Nanobody variants against the RUN domain of PLEKHM2

The target is the RUN domain of human pleckstrin homology domain-containing family M member 2 (PLEKHM2). Its site is a largely hydrophobic, leucine-rich helical surface, bordered by a loop and a few polar side chains.

Target sequence: RNHDKVLQRLCEHLDHALLYGLQDLSSGYWVLVVHFTRREAIKQIEVLQHVATNLGRSRAWLYLALNENSLESYLRLFQENLGLLHKYYVKNALVCSHDHLTLFLTLVSGLEFIRFELDLDAP

Starting nanobody (VHH): QLQLVETGGGLVKPGGSLRLSCVVSGFTVSNYMMAWVRQAPGKELEWVSTILELLGATYYEDSVRGRFTISTDNAKNTLYLQMSSLKPEDTAVYYCARNAFGKHKEALRKAPWGQGTQVTVSS

Computed backbone of the complex, before any changes:
Amino acid sequence: RNHDKVLQRLCEHLDHALLYGLQDLSSGYWVLVVHFTRREAIKQIEVLQHVATNLGRSRAWLYLALNENSLESYLRLFQENLGLLHKYYVKNALVCSHDHLTLFLTLVSGLEFIRFELDLDAP
Amino acid sequence: QLQLVETGGGLVKPGGSLRLSCVVSGFTVSNYMMAWVRQAPGKELEWVSTILELLGATYYEDSVRGRFTISTDNAKNTLYLQMSSLKPEDTAVYYCARNAFGKHKEALRKAPWGQGTQVTVSS
Repeated sequence: RNHDKVLQRLCEHLDHALLYGLQDLSSGYWVLVVHFTRREAIKQIEVLQHVATNLGRSRAWLYLALNENSLESYLRLFQENLGLLHKYYVKNALVCSHDHLTLFLTLVSGLEFIRFELDLDAP
Repeated sequence: QLQLVETGGGLVKPGGSLRLSCVVSGFTVSNYMMAWVRQAPGKELEWVSTILELLGATYYEDSVRGRFTISTDNAKNTLYLQMSSLKPEDTAVYYCARNAFGKHKEALRKAPWGQGTQVTVSS
């Protein structure tokens, strides 16, 4: 499916935007987003058979947020919790810049009509 | 008041080139996901290309990849589509749109529309 490939590339670009400026890239942003994520979703991601690293759990979390159309809500929590973000991100990370995070929110709000059906358990 | 005005269409022989322009007022093009869509007579709207300036990313429908280039000029608040190696099947009215991506065209119901610009590729 041609559109599935394009949608997958979009997801990769979103993942890279969230990874940019992490102090420990190998842990991904999973270690941050667990602070905002409901317990049931954390458990769902932790039991995935083919996802064994926190970097993989970061991507699985992003996919779940897109499937649930909740990524915008999480990014608003990032805006409200910059102090926590600084524990995991360098100050010039995309998500730590007020102007860039605001633009990222605007981009993500434009995705509201896209139905994502992403497979969380992809290696 | 939001306004999008497409220009640059015309009649061109197969193999030829055209550059389409979309001049926007009422919002800043680089802050949004911006797209070109097209409609041939009697056919459904077809997504052509999307640009996400924040992420430095461009996306193309498979049939135009390698032949079309989407870009913006922020000083002129203008979206472009450079078309080359044009084929008869590229014949359509071309529209620029905010927040359109792939076959997920539901955002177009909320976005403003221009009148489009006709591209005709014929011997």

Numbering runs sequentially along each chain and follows no antibody scheme. The site draws mainly on two stretches of the target, Val6 to Ala17 and His100 to Leu111, together with the loop residues Phe113 and Ile114. All structures and effects on binding described here come from computation, not from experiment. Each step mutates the incumbent, the best design so far, and is compared with it.

Step 1. Lys103→Ser in CDR3 leaves predicted affinity about the same. The lysine rests against target His3, whereas the serine hydrogen-bonds to it. Hydrogen bonds also appear from binder Glu61 to target His3 and from binder His104 to the backbone of target Arg115. These bring no net gain, perhaps because water competes for such partners, and the starting design remains the incumbent.

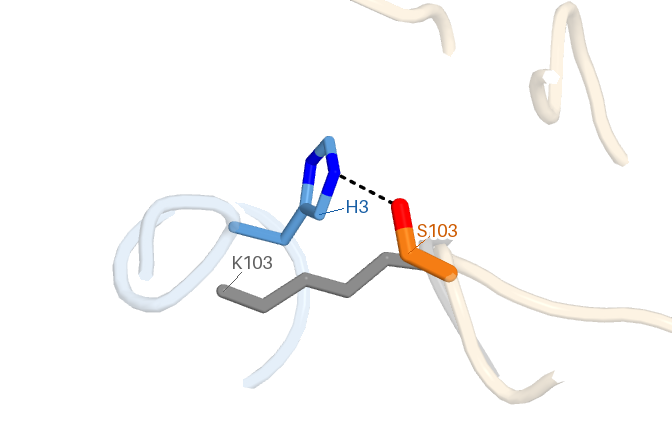
Lys103→Ser beside target His3, with the old side chain in gray, the new one in orange and the target in blue. Here and below, any dashes link polar atoms that lie close in one sampled model; the discussion ignores those that don't recur across predictions.

Step 2. With Lys103→Ser, His104→Asp and Lys110→Arg, all in CDR3, the nanobody is predicted to bind slightly more tightly. Ser103 has no lasting contact with the target here. Asp104 trades the histidine's packing against target Ile114 for a hydrogen bond to the backbone of target Arg115, while Arg110 lies against target Phe113 as the lysine does. The gain cannot be assigned to any one mutation, and all three are carried forward.

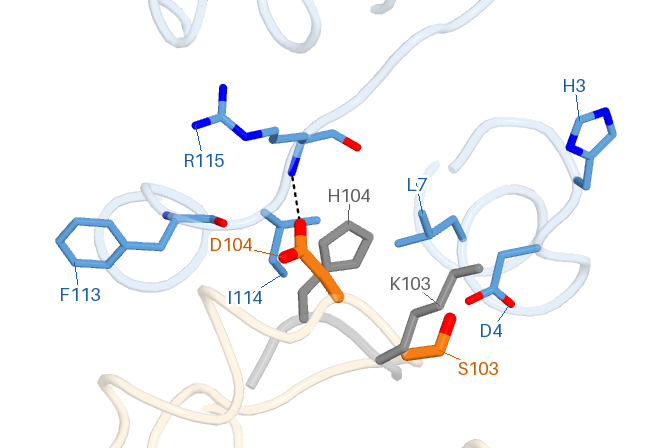
His104→Asp and Lys103→Ser, with target residues including His3, Ile114 and Arg115.

Step 3. Ala107→Gly in CDR3 is expected to reduce affinity. The alanine only grazes target Phe113 and Ile114, and the glycine keeps just the faint Phe113 contact. Binder Asp104 also loses its hydrogen bond to the target backbone. Since glycine makes a chain more flexible, the cost may come from a less settled loop. Alanine stays.

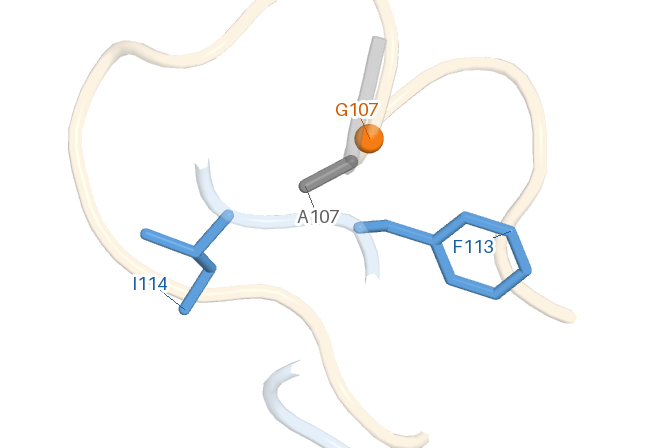
Ala107→Gly, with target Phe113 and Ile114.

Step 4. For the CDR3 mutations Gly102→Tyr, Ser103→Arg and Glu106→Asp, the predicted effect is strongly negative. Unlike the glycine, Tyr102 reaches target His3 and Leu7, hydrogen-bonding to the histidine. Arg103 brushes the same histidine, and the shorter Asp106 gives up light contact with target Phe113 and Arg115. Binder Glu61 and Asp62 gain hydrogen bonds to target His3 and Asn2 respectively, but binder Asp104 loses its bond to target Arg115. The contacts do not readily explain so large a loss, and the incumbent stands.

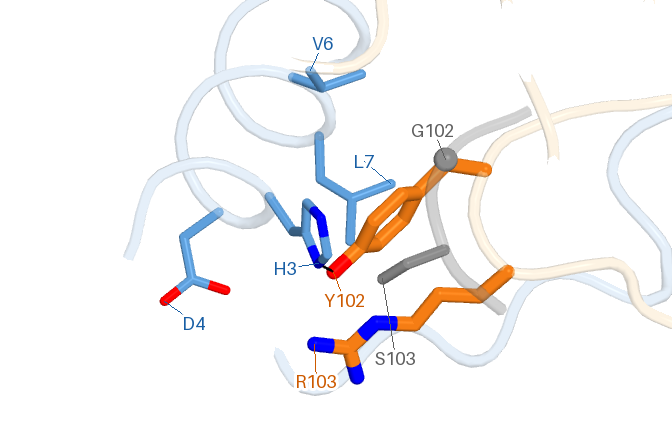
Gly102→Tyr and Ser103→Arg, with target His3, Asp4, Val6 and Leu7.

Step 5. A variant with Met33→Ile in CDR1, Leu52→Ile in CDR2 and Asn99→Gly in CDR3 is predicted to bind more weakly. Ile33 keeps the methionine's contact with target Leu111 and adds target Leu107, which position 52 touches both before and after. Gly99 loses most of the asparagine's contact with target Gly110. New hydrogen bonds from binder Asp62 and Ser103 to the start of the target chain do not make up the loss. This step alone cannot separate the three effects, and the set is dropped.

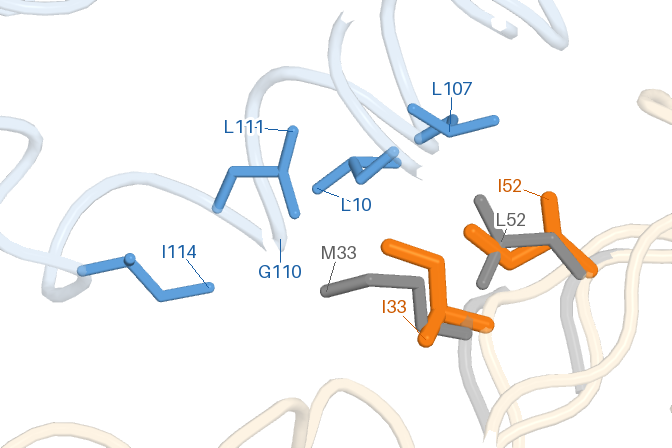
Met33→Ile and Leu52→Ile, with target residues including Leu107, Gly110 and Leu111.

Step 6. Ala57→Val in CDR2 is expected to enhance affinity slightly. Both side chains sit against target His13, and the extra methyl groups of valine probably cover the ring a little more fully. Val57 joins the incumbent.

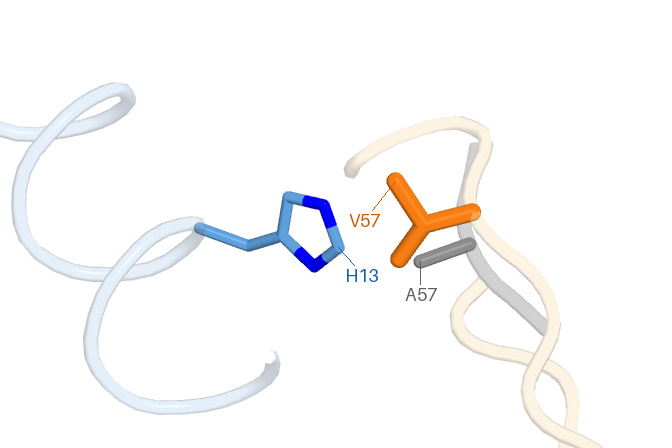
Ala57→Val, with target His13.

Step 7. The predicted effect of Thr58→Asp in CDR2 is neutral. The threonine's backbone hydrogen-bonds to target Arg9, while the aspartate makes only marginal contact with it. Attraction between the opposite charges may offset the lost bond. Thr58 is retained.

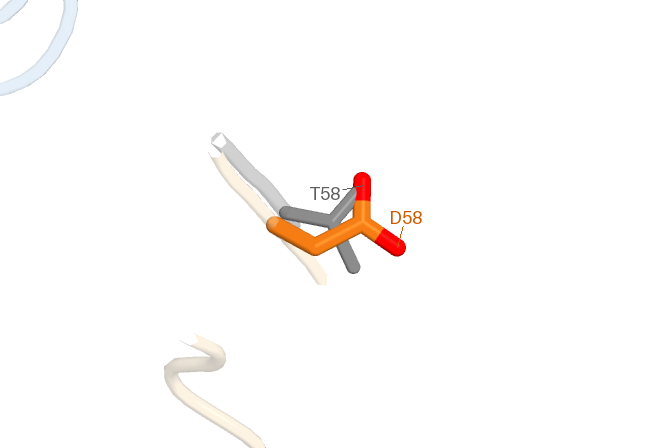
Thr58→Asp, with no target residue near enough to be drawn.

Step 8. Combining Leu55→Ile and Val57→Tyr in CDR2 with Phe101→Lys in CDR3 is expected to reduce affinity sharply. The variant cannot be placed reliably on the target, so only the old contacts are informative. Binder Leu55 touches target His13 and Leu107, binder Val57 shares that histidine, and binder Phe101 nestles among target Val6, Leu7, Leu10 and Ile114. A charged lysine would plausibly suit this nonpolar patch poorly, though the CDR2 mutations may also contribute. None is kept.

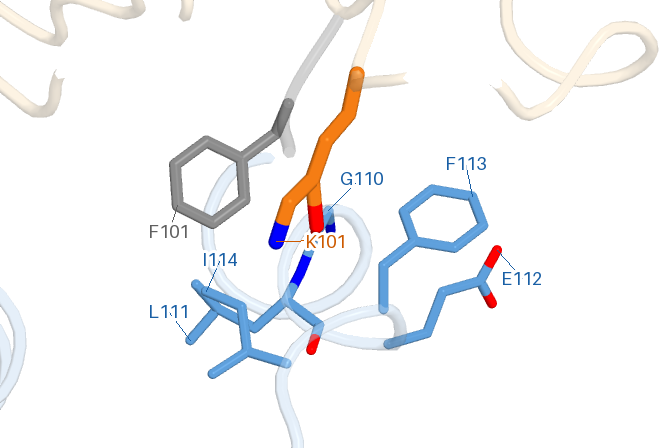
Phe101→Lys, with the old binder laid onto the new pose and target Gly110 to Ile114 drawn.

Step 9. With Leu52→Ile alone in CDR2, the nanobody is predicted to bind more tightly. Isoleucine preserves the contact with target Leu107, and binder Met33 now reaches that leucine too. Branching closer to the backbone may let the two binder side chains fit around it more snugly. This variant becomes the incumbent, and it suggests that the loss in step 5 involves the other mutations.

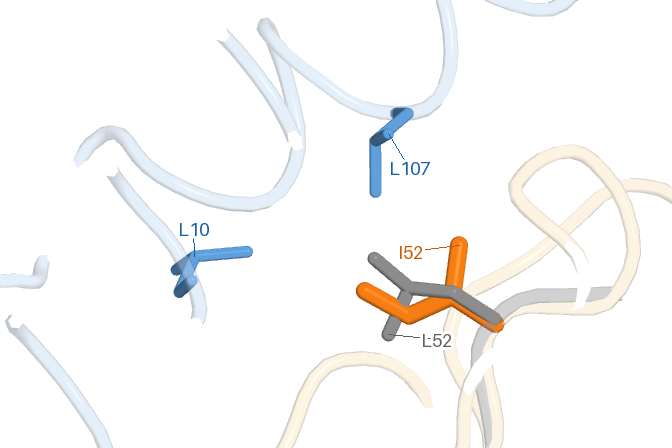
Leu52→Ile, with target Leu10 and Leu107.

Step 10. Met33→Ile alone in CDR1 has a strongly negative predicted effect. Either side chain contacts target Leu107 and Leu111, but the interface shifts elsewhere. Binder Leu55 leaves target His13, binder Trp47 meets target His3, and binder Glu61 hydrogen-bonds to target Asn2 and His3. The flexible, unbranched methionine may fit where the stiffer isoleucine nudges the nanobody out of position, which would also be consistent with step 5. Met33 stays.

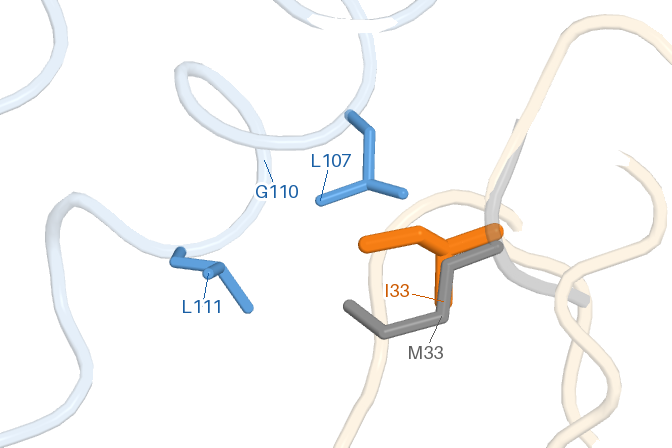
Met33→Ile, with target Leu107, Gly110 and Leu111.

Step 11. Predicted affinity is essentially unchanged by Ala107→Met in CDR3. Where the alanine skims target Phe113, the methionine leans on target Ile114, and binder Glu61 gains a hydrogen bond to target Asn2. Taken with step 3, this suggests that the position benefits from having a side chain but gains little from a longer one. The incumbent keeps alanine.

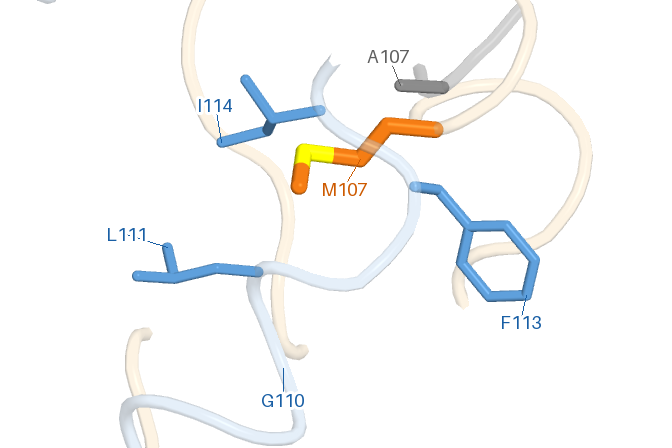
Ala107→Met, with target Gly110, Leu111, Phe113 and Ile114.

Step 12. With Leu55→His and Val57→Trp in CDR2 and Asn99→Gly in CDR3, the nanobody is predicted to bind far more weakly. No dependable model of the complex emerges. In the incumbent, Leu55 and Val57 both touch target His13, so two ring-bearing replacements could crowd it, and glycine would remove the side chain that meets target Gly110. Any of these could contribute, and the variant is set aside.

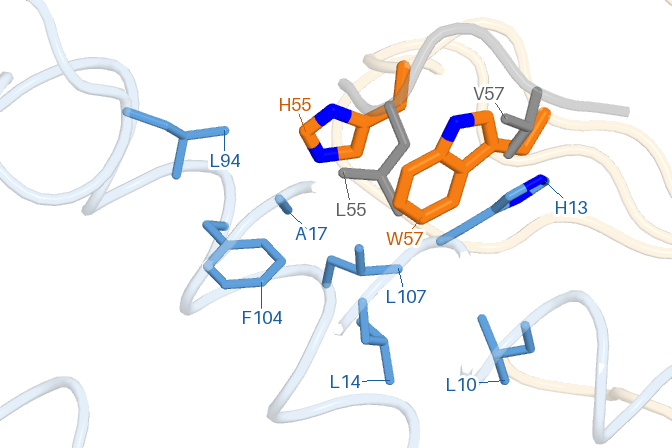
Leu55→His and Val57→Trp, with target residues including His13, Phe104 and Leu107.

Step 13. Val57→Ser in CDR2, together with Asn99→His and Arg110→Met in CDR3, is expected to reduce affinity greatly. The original residues contact target His13, Gly110 and Phe113 respectively, while the new arrangement is too uncertain to read. Serine offers less nonpolar surface than valine, and histidine may be too bulky to lie so close to the target helix, but neither change is tested alone. The incumbent is unchanged.

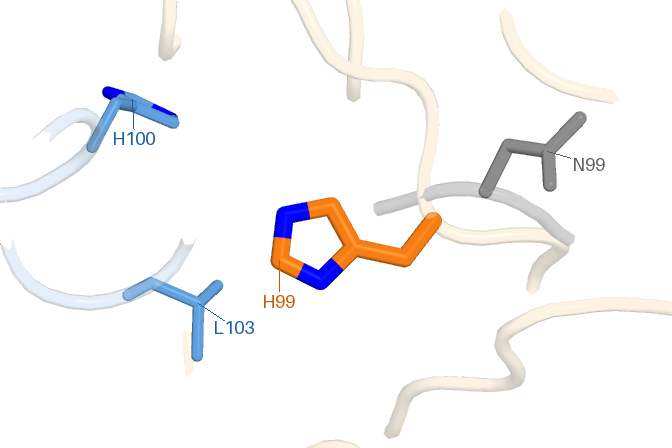
Asn99→His, with the old binder laid onto the new pose and target His100 and Leu103 drawn.

Step 14. For Tyr59→Ile in CDR2, the predicted effect is large and negative. The tyrosine spreads across target Val6, Arg9, Leu10 and His13 and hydrogen-bonds to the histidine. With isoleucine, the nanobody has no well-defined placement on the target. Hydrophobicity alone seems insufficient here, probably because the reach of the ring, its hydroxyl or both are needed. Tyr59 is kept.

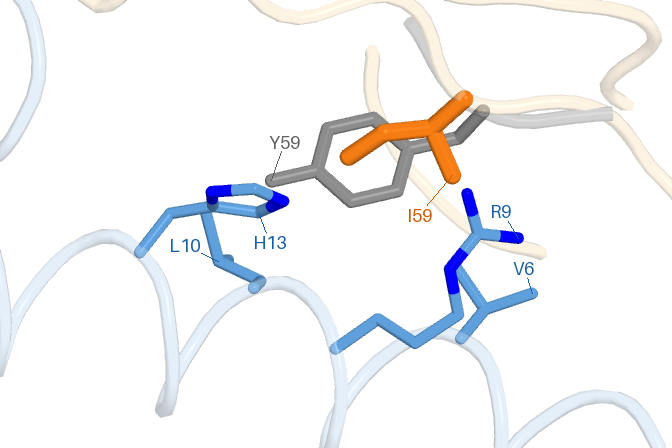
Tyr59→Ile, with target Val6, Arg9, Leu10 and His13.

The best design overall is the variant from step 9, which carries Leu52→Ile, Ala57→Val, Lys103→Ser, His104→Asp and Lys110→Arg. It is predicted to bind far more tightly than the starting nanobody, and its interface is modelled with confidence.

Final sequence: QLQLVETGGGLVKPGGSLRLSCVVSGFTVSNYMMAWVRQAPGKELEWVSTIIELLGVTYYEDSVRGRFTISTDNAKNTLYLQMSSLKPEDTAVYYCARNAFGSDKEALRRAPWGQGTQVTVSS

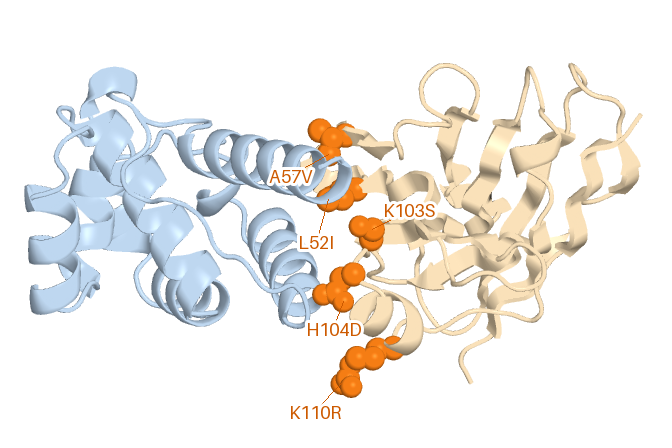
The whole final complex, with the target in pale blue, the binder in pale orange and the side chains that differ from the start as orange spheres.

Against this target, the predictions favor a closely fitted nonpolar surface built around two aromatic residues. Binder Tyr59 lies along the first target helix and hydrogen-bonds to its His13, and binder Phe101 bridges that helix and target Ile114, although the phenylalanine is only ever replaced in combination. Around target Leu107 and Leu111, shape appears to matter as much as hydrophobicity: methionine is preferred to isoleucine at binder position 33, and isoleucine to leucine at 52. Binder Leu54 covers target Leu103 and Phe104, while Leu55 and Val57 give target His13 aliphatic partners of moderate size. In CDR3, the favored design keeps the compact Asn99 against target Gly110 and the long Arg110 against target Phe113.

The predictions argue against isoleucine at binder positions 33 and 59 and glycine at 107. With less certainty, since the mutations come in groups, they also disfavor a charge at 101, large aromatic rings at 57 and replacement of Leu55 or Asn99. Extra hydrogen bonds to target Asn2 and His3 appear in several variants without improving predicted affinity, so the fit over the helices deserves priority.